User: The target is a lipoyl-binding domain-containing protein from unclassified Bacteroidota.

Target sequence: MKLDIKINERIATVEMIENTGKTFKIKVDDQIYEVDSKEVKDGVFSILNDNKSYLIDIISGSSNKNFEVVAWNKVFPVDIIDAEAKYLMSRGQGTTGDDENVISSPMPGKIVKIMVKKGDVLKAGDTVIVVSAMKMESEYKVKQDSTVQDILVSEGDTIEGHQPLVIVE

Starting minibinder: SALSDADLRRILRRIRDRDGVVLSARLVRRLRAYLRFYGFRSAEEFLDLYDDLSDEDFAIFFGADALRRRR

Backbone model:
Amino acid sequence: MKLDIKINERIATVEMIENTGKTFKIKVDDQIYEVDSKEVKDGVFSILNDNKSYLIDIISGSSNKNFEVVAWNKVFPVDIIDAEAKYLMSRGQGTTGDDENVISSPMPGKIVKIMVKKGDVLKAGDTVIVVSAMKMESEYKVKQDSTVQDILVSEGDTIEGHQPLVIVE
Amino acid sequence: SALSDADLRRILRRIRDRDGVVLSARLVRRLRAYLRFYGFRSAEEFLDLYDDLSDEDFAIFFGADALRRRR
Repeated sequence: MKLDIKINERIATVEMIENTGKTFKIKVDDQIYEVDSKEVKDGVFSILNDNKSYLIDIISGSSNKNFEVVAWNKVFPVDIIDAEAKYLMSRGQGTTGDDENVISSPMPGKIVKIMVKKGDVLKAGDTVIVVSAMKMESEYKVKQDSTVQDILVSEGDTIEGHQPLVIVE
Repeated sequence: SALSDADLRRILRRIRDRDGVVLSARLVRRLRAYLRFYGFRSAEEFLDLYDDLSDEDFAIFFGADALRRRR
């Protein structure tokens, strides 16, 4: 697979030459790299190249053509370059709450239906939103009696894992 | 109720062999979570669904760069 990607202001051509499951051979422009990769936490990779270890966090953006890569306490925006991607300047989503007041999906998907409106009073177990992931649908419910504070998405939207969808009180 | 490691490896092998896609460790973990979340009991259950997966659903879940394998 061969891609043009933008890293900051630099454009690089990347090609996966070989993948054995634990070692990878990748061509970046005219340079070939052999790396070992191990995921040590959700989305965090330990990469070994030429006896040097790199700790990398990869965060998907709001489109399938942009990402944020975190290394050495720096954030590198990475964009896939094609005709459509030229105008896709969107970046990842903002900071989310991580408590029971934030309704989210654990995986990427598409919003099928929103069952509530801002201001609705809900009982524990009431369905808030229906999301599909790879043809399977799931209903997301409030865990406690709640009031809908905000709805951050629309039906038909593509969403990322753990993206905030609905805020409840 | 989780699929065995052997079932998961069989799924990953089919994805690689049929579509030329090698999933990152993060995507493998995402797939395993998906399989557990929806209660898949065998590799064949998932592969039946996977064989008919739209390009859109594939890109949403696995990322767009996997789709460009075929270009």

The structures and binding effects here are model predictions, so experiments might show something different.

Binder Y38, in helix 2, lies against target M136, E137 and S138 and hydrogen-bonds to the M136 backbone. Is Y38→V an improvement over the starting design?

Reply: No, it is predicted to be a large step backward. No reliable bound arrangement emerges, perhaps because the short, branched valine cannot cover the surface that the ring does.

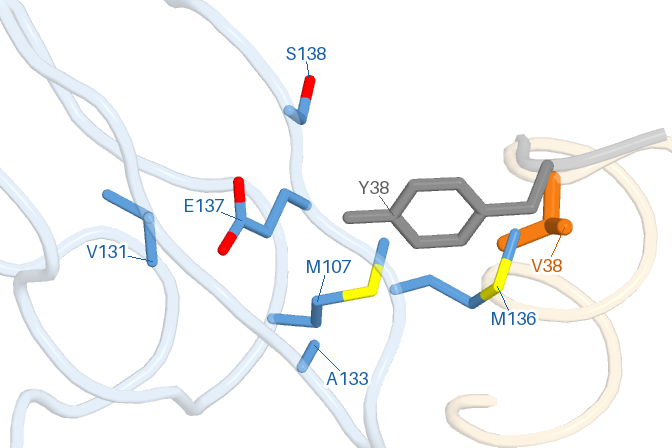
Y38→V near target M136, E137 and S138, with the old side chain gray, the new one orange and target residues blue. Dashes in these pictures mark polar contacts in a single prediction; the description keeps to bonds found in a majority of the models.

User: Estimate whether Y38→E, replacing that same ring against target M136 to S138, improves, impairs or maintains binding.

Reply: It impairs predicted binding. Glutamate touches only M136, the binder shifts, and binder L49 loses target K135. A charged group is probably a poor substitute for a broad ring beside methionine.

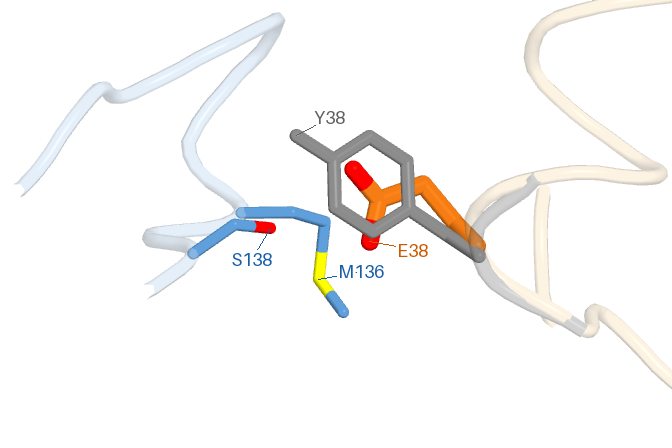
Y38→E beside target M136 and S138.

User: Binder F61, in helix 4, rests on target M107, P108 and M134. How does F61→Y affect the thermodynamic favourability of binding?

Reply: It goes down sharply in the prediction, with no dependable placement of the binder. Tyrosine adds only a hydroxyl, which suggests this nonpolar patch lacks room or a hydrogen-bond partner for it.

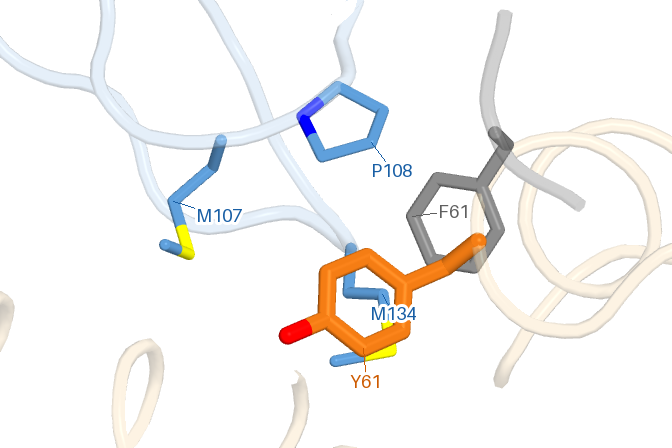
F61→Y with target M107, P108 and M134.

User: Binder V22 sits in a loop with no lasting target contact. Is V22→L likely to harm binding?

Reply: Yes, it is expected to be harmful. Leucine also makes no lasting contact, although the binder moves. The contacts do not explain the loss.

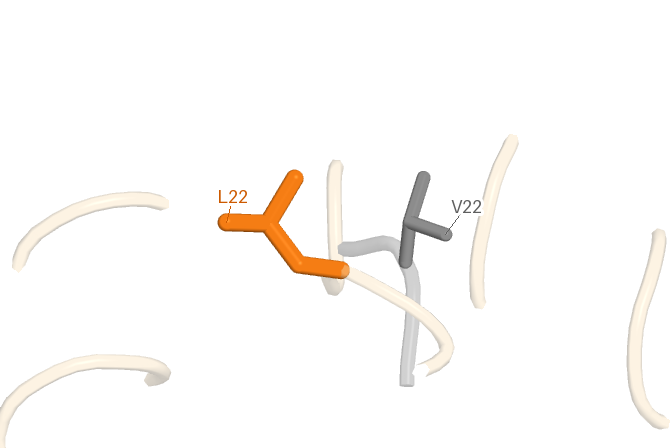
V22→L, with no target residue close enough to draw.

User: Y38→F removes the hydroxyl from the binder tyrosine that meets target M136 to S138 and bonds to the M136 backbone. Is it an improvement?

Reply: Yes, a predicted improvement, and it becomes the current lead. The hydrogen bond disappears, but the ring keeps its packing partners as the binder resettles. Ring packing apparently matters more here than that bond, which may not repay the cost of taking the hydroxyl out of water.

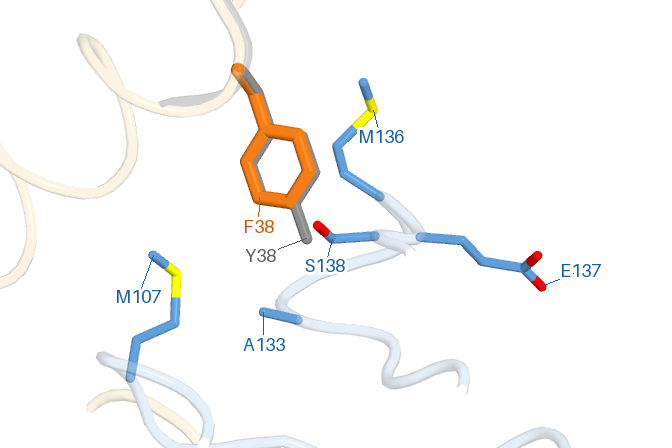
Y38→F among target M107, A133, M136, E137 and S138.

User: Binder E56, in helix 4, forms a salt bridge with target K110. Would you estimate that E56→V improves, impairs or maintains binding?

Reply: It is predicted to maintain binding, and the current lead keeps E56. Valine has no persistent contact, and binder D52 loses its backbone hydrogen bond to target K135. The salt bridge seems to add little, as is common where water competes for the charges.

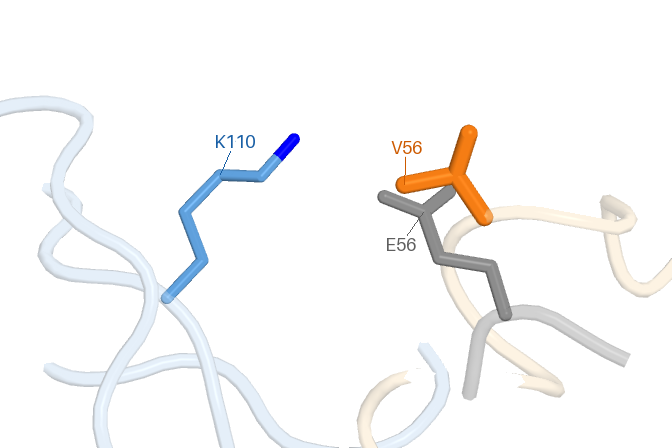
E56→V beside target K110.

User: Binder loop residue L23 grazes target I59, S60 and G61. What does L23→H do to the favourability of binding?

Reply: Computed favourability goes down. Histidine only brushes target D57, the binder repositions, and binder F40 loses target M136. The cost may come from that disturbance elsewhere.

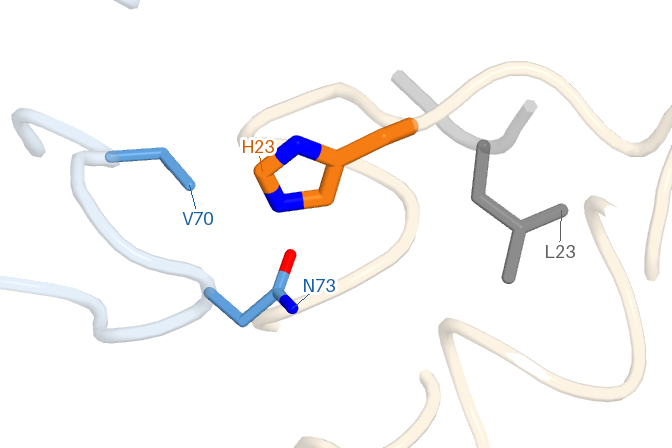
L23→H with target V70 and N73.

User: Binder D5, in helix 1, touches target N73 and K74 and hydrogen-bonds to the V75 backbone. Is D5→I likely to be harmful?

Reply: Yes, modelled binding weakens. Isoleucine holds none of those contacts, and binder F61 loses target M107. A nonpolar side chain cannot replace the hydrogen bond, which may account for the decline.

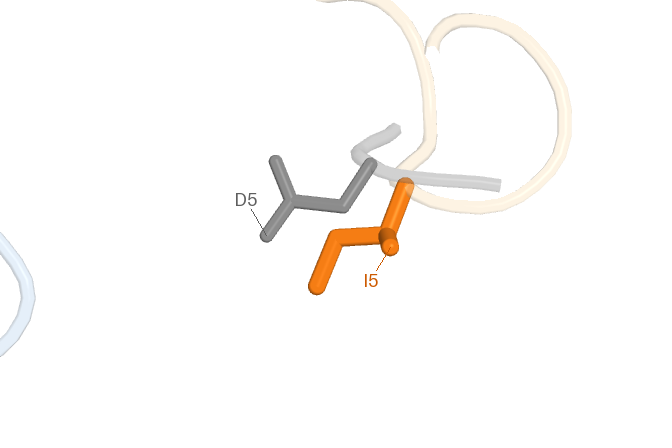
D5→I, with no target residue within drawing range.

User: Also in helix 1, binder L8 leans on target V75. Is L8→F an improvement over the current lead?

Reply: No, the prediction is a step backward. Phenylalanine finds no stable contact, and binder F61 again parts from target M107. The bulkier ring may not fit where leucine does.

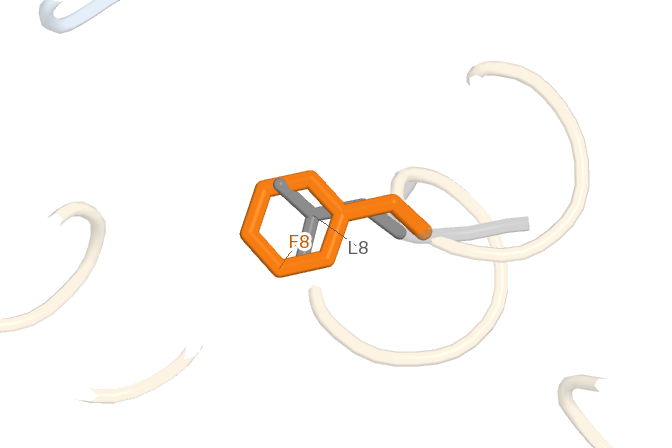
L8→F, with no target residue near enough to show.

User: Binder L49, in helix 3, contacts target M134, K135 and M136. Estimate the effect of L49→V.

Reply: It is expected to impair binding. Valine reaches only K135 as the binder shifts. Binder D52 trades its backbone hydrogen bond to K135 for a salt bridge, and binder F61 loses target M107. Leucine's extra length is probably needed to reach the methionines flanking K135.

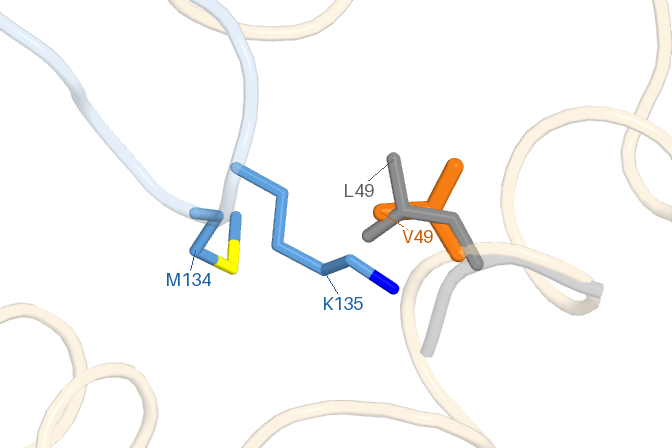
L49→V next to target M134 and K135.

User: Binder D57, in helix 4, only skims target M134 and K135. How is the favourability of binding affected by D57→E?

Reply: It goes up in the prediction, so this substitution joins Y38→F in the current lead. The binder adjusts, and glutamate both lies against K135 and forms a salt bridge with it. The extra methylene likely brings the same negative charge within reach of the lysine.

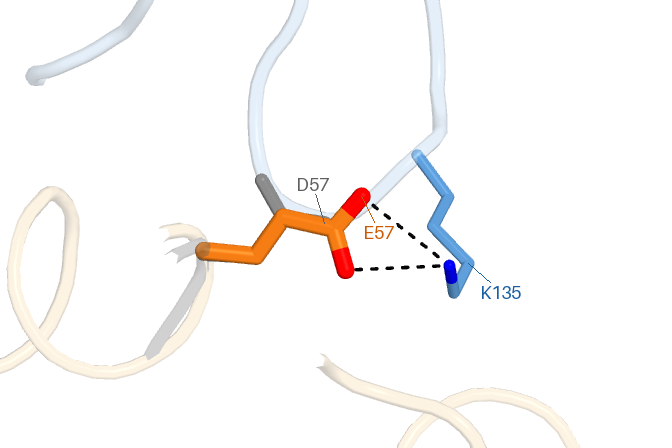
D57→E beside target K135.

User: Binder F38 covers target M136, E137 and S138. Is F38→W likely to harm binding?

Reply: Yes, the predicted harm is large. Tryptophan touches the same residues, so the contacts alone do not explain it. The binder does move, suggesting that the larger ring is accommodated at the expense of the overall fit.

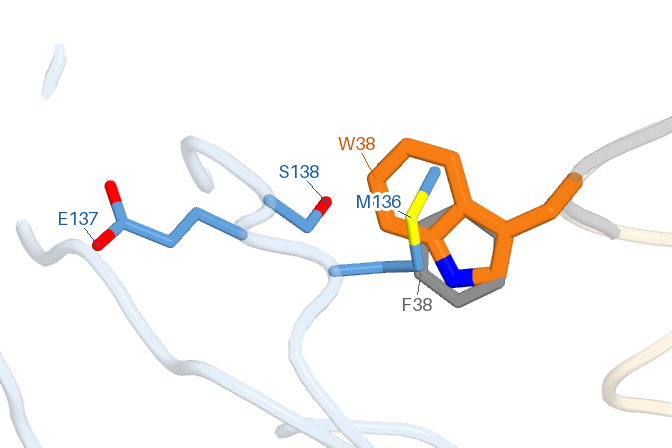
F38→W against target M136, E137 and S138.

User: Binder A25, in helix 2, lightly touches target D57. Does A25→L improve on the current lead?

Reply: No, it is a computed step backward. Leucine still only grazes target D57. Binder E56 gains packing against target K110, while binder F61 loses target M107, so the added bulk may unsettle a more useful contact.

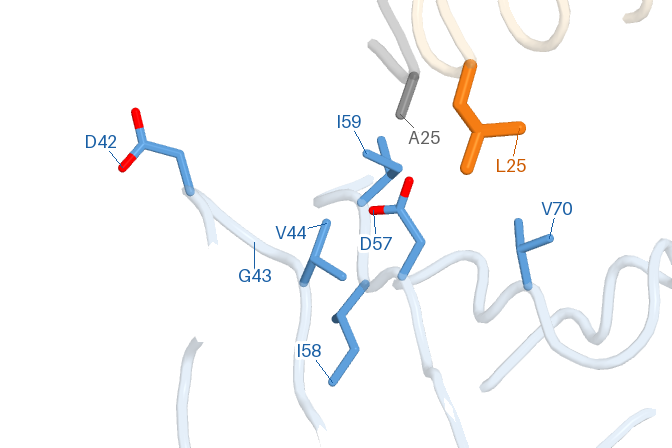
A25→L near target D42, V44, D57 and I59.

User: Binder I60, in helix 4, sits against target P108, G109 and T158. Does I60→A improve, impair or maintain binding?

Reply: It impairs modelled binding. Alanine scarcely reaches P108 and T158, and the binder shifts. The methyl group is probably too small to cover this surface.

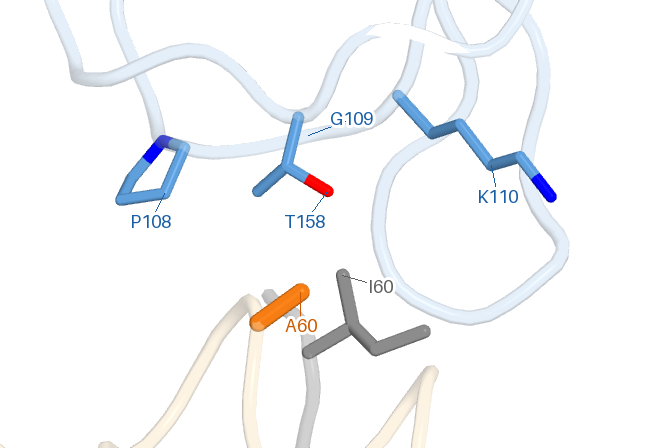
I60→A with target P108, G109, K110 and T158.

User: Binder A33, in helix 2, has no consistent target contact. How does A33→T affect the favourability of binding?

Reply: Predicted favourability goes up, and the current lead takes on this substitution. Threonine brushes target P106 and M107, the binder moves, and binder Y34 loses its hydrogen bond to the target A133 backbone. Threonine may fill a little space at the interface edge, though such faint contacts hardly explain the gain.

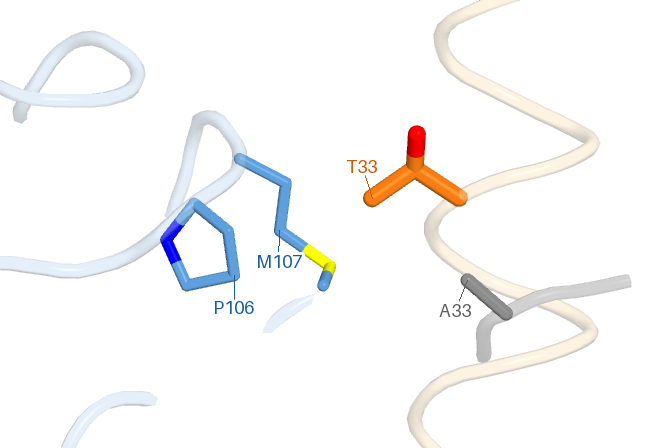
A33→T beside target P106 and M107.

User: Is F61→L likely to be harmful, given that the binder's ring rests on target M107, P108 and M134?

Reply: Yes, it is predicted to be very harmful, and no trustworthy bound structure emerges. Leucine is also hydrophobic, so that property alone seems insufficient. Together with the tyrosine variant, this points to a need for a flat, wholly nonpolar ring.

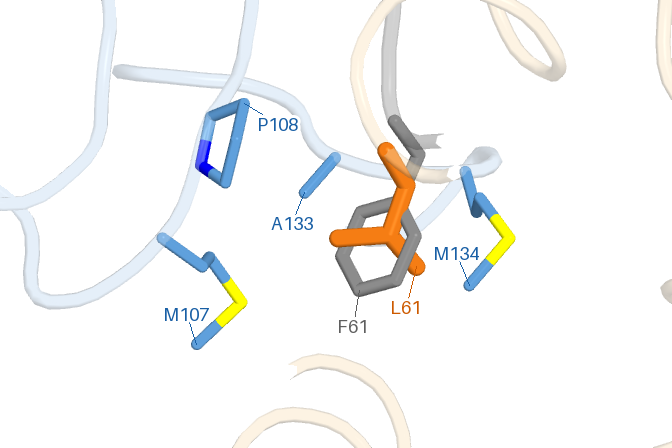
F61→L among target M107, P108, A133 and M134.

User: Binder D52, in helix 3, hydrogen-bonds through its backbone to target K135. Is D52→Y an improvement over the current lead?

Reply: No, predicted binding is on par, and D52 stays. Tyrosine keeps the same bond, presumably because a backbone contact depends little on the side chain.

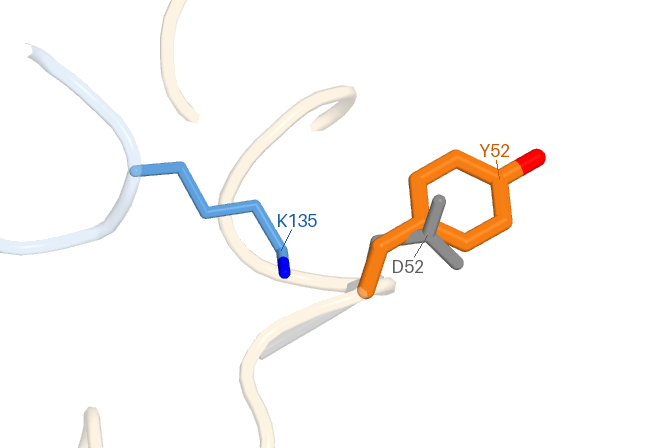
D52→Y near target K135.

User: Binder F62, in helix 4, presses against target M134. Estimate what F62→G does to binding.

Reply: It is expected to impair it. Glycine loses the contact and the binder shifts, separating binder L49 from target M134 and binder I60 from target P108. Binder D52 also loses its bond to target K135. The ring probably supports neighbouring packing, and glycine may also loosen the helix.

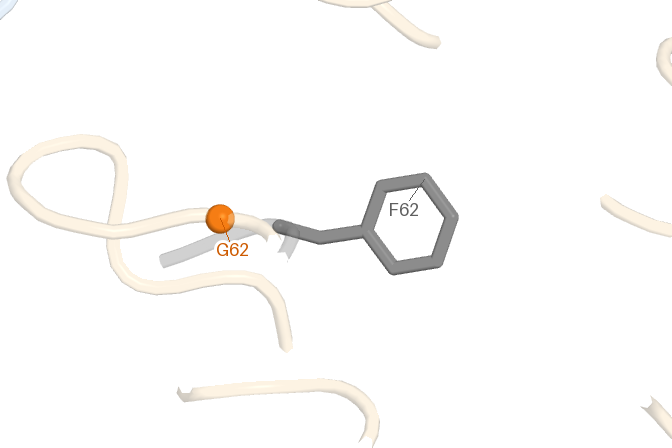
F62→G, with no target residue close enough to appear.

User: Binder R30, in helix 2, touches target P108. How does R30→F affect the favourability of binding?

Reply: It is essentially unaffected in the prediction, so R30 stays. Phenylalanine spreads over target P106, M107, P108, G161 and H162, and binder T33 settles against P106. However, the shifted binder loses the contacts of its F40 with target M136 and its I60 with target P108. The gains and losses plausibly cancel.

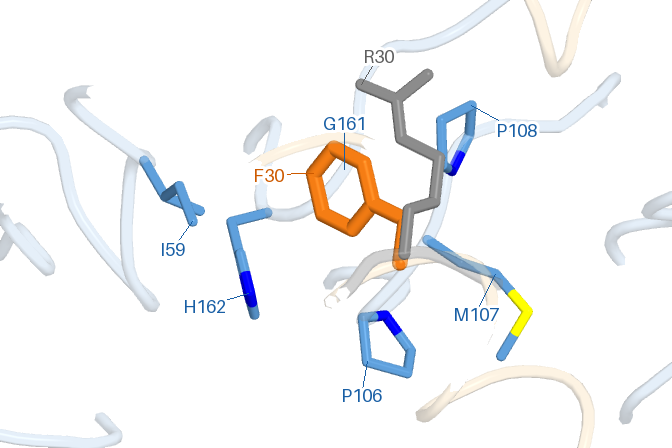
R30→F with target P106, M107, P108, G161 and H162.

User: Which design comes out best overall?

Reply: The one carrying Y38→F, D57→E and A33→T. Its predicted binding is far better than the starting design's, and its interface is modelled with confidence.

Final sequence: SALSDADLRRILRRIRDRDGVVLSARLVRRLRTYLRFFGFRSAEEFLDLYDDLSDEEFAIFFGADALRRRR

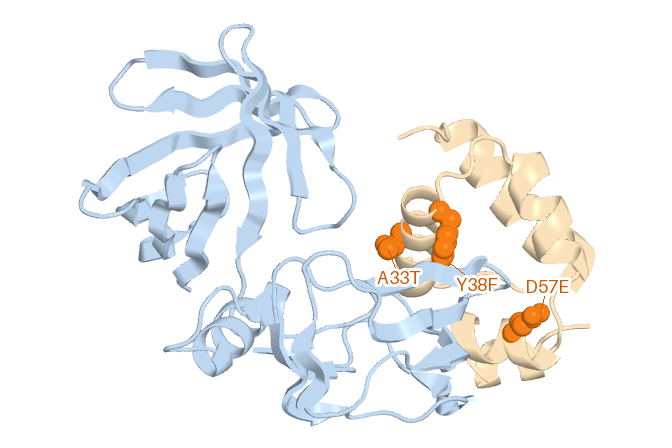
The whole final complex, with the target pale blue, the binder pale orange and the side chains changed from the start as orange spheres.

User: What does this target want from a binder?

Reply: The predictions favour closely fitted hydrophobic packing over target P106 to P108 and A133 to Y140, especially M107, M134 and M136. Phenylalanine is the best residue tried at binder positions 38 and 61. L49 and I60 appear to need their aliphatic reach, and F62 its bulk. Binder Y34, F37, F40, F46 and L53 also cover this surface, although no variant tests them.

Around that core, the predictions favour glutamate at binder position 57, long enough to pair with target K135, and threonine at 33. Binder positions 30, 52 and 56 each tolerate the substitution tried, so an extra contact or salt bridge does not automatically help.

They argue against shrinking, charging or enlarging the side chain at binder position 38, adding a hydroxyl or removing the ring at 61, and trimming 49, 60 or 62. Positions outside the core deserve care too, since the substitutions at binder 5, 8, 22, 23 and 25 all weaken predicted binding.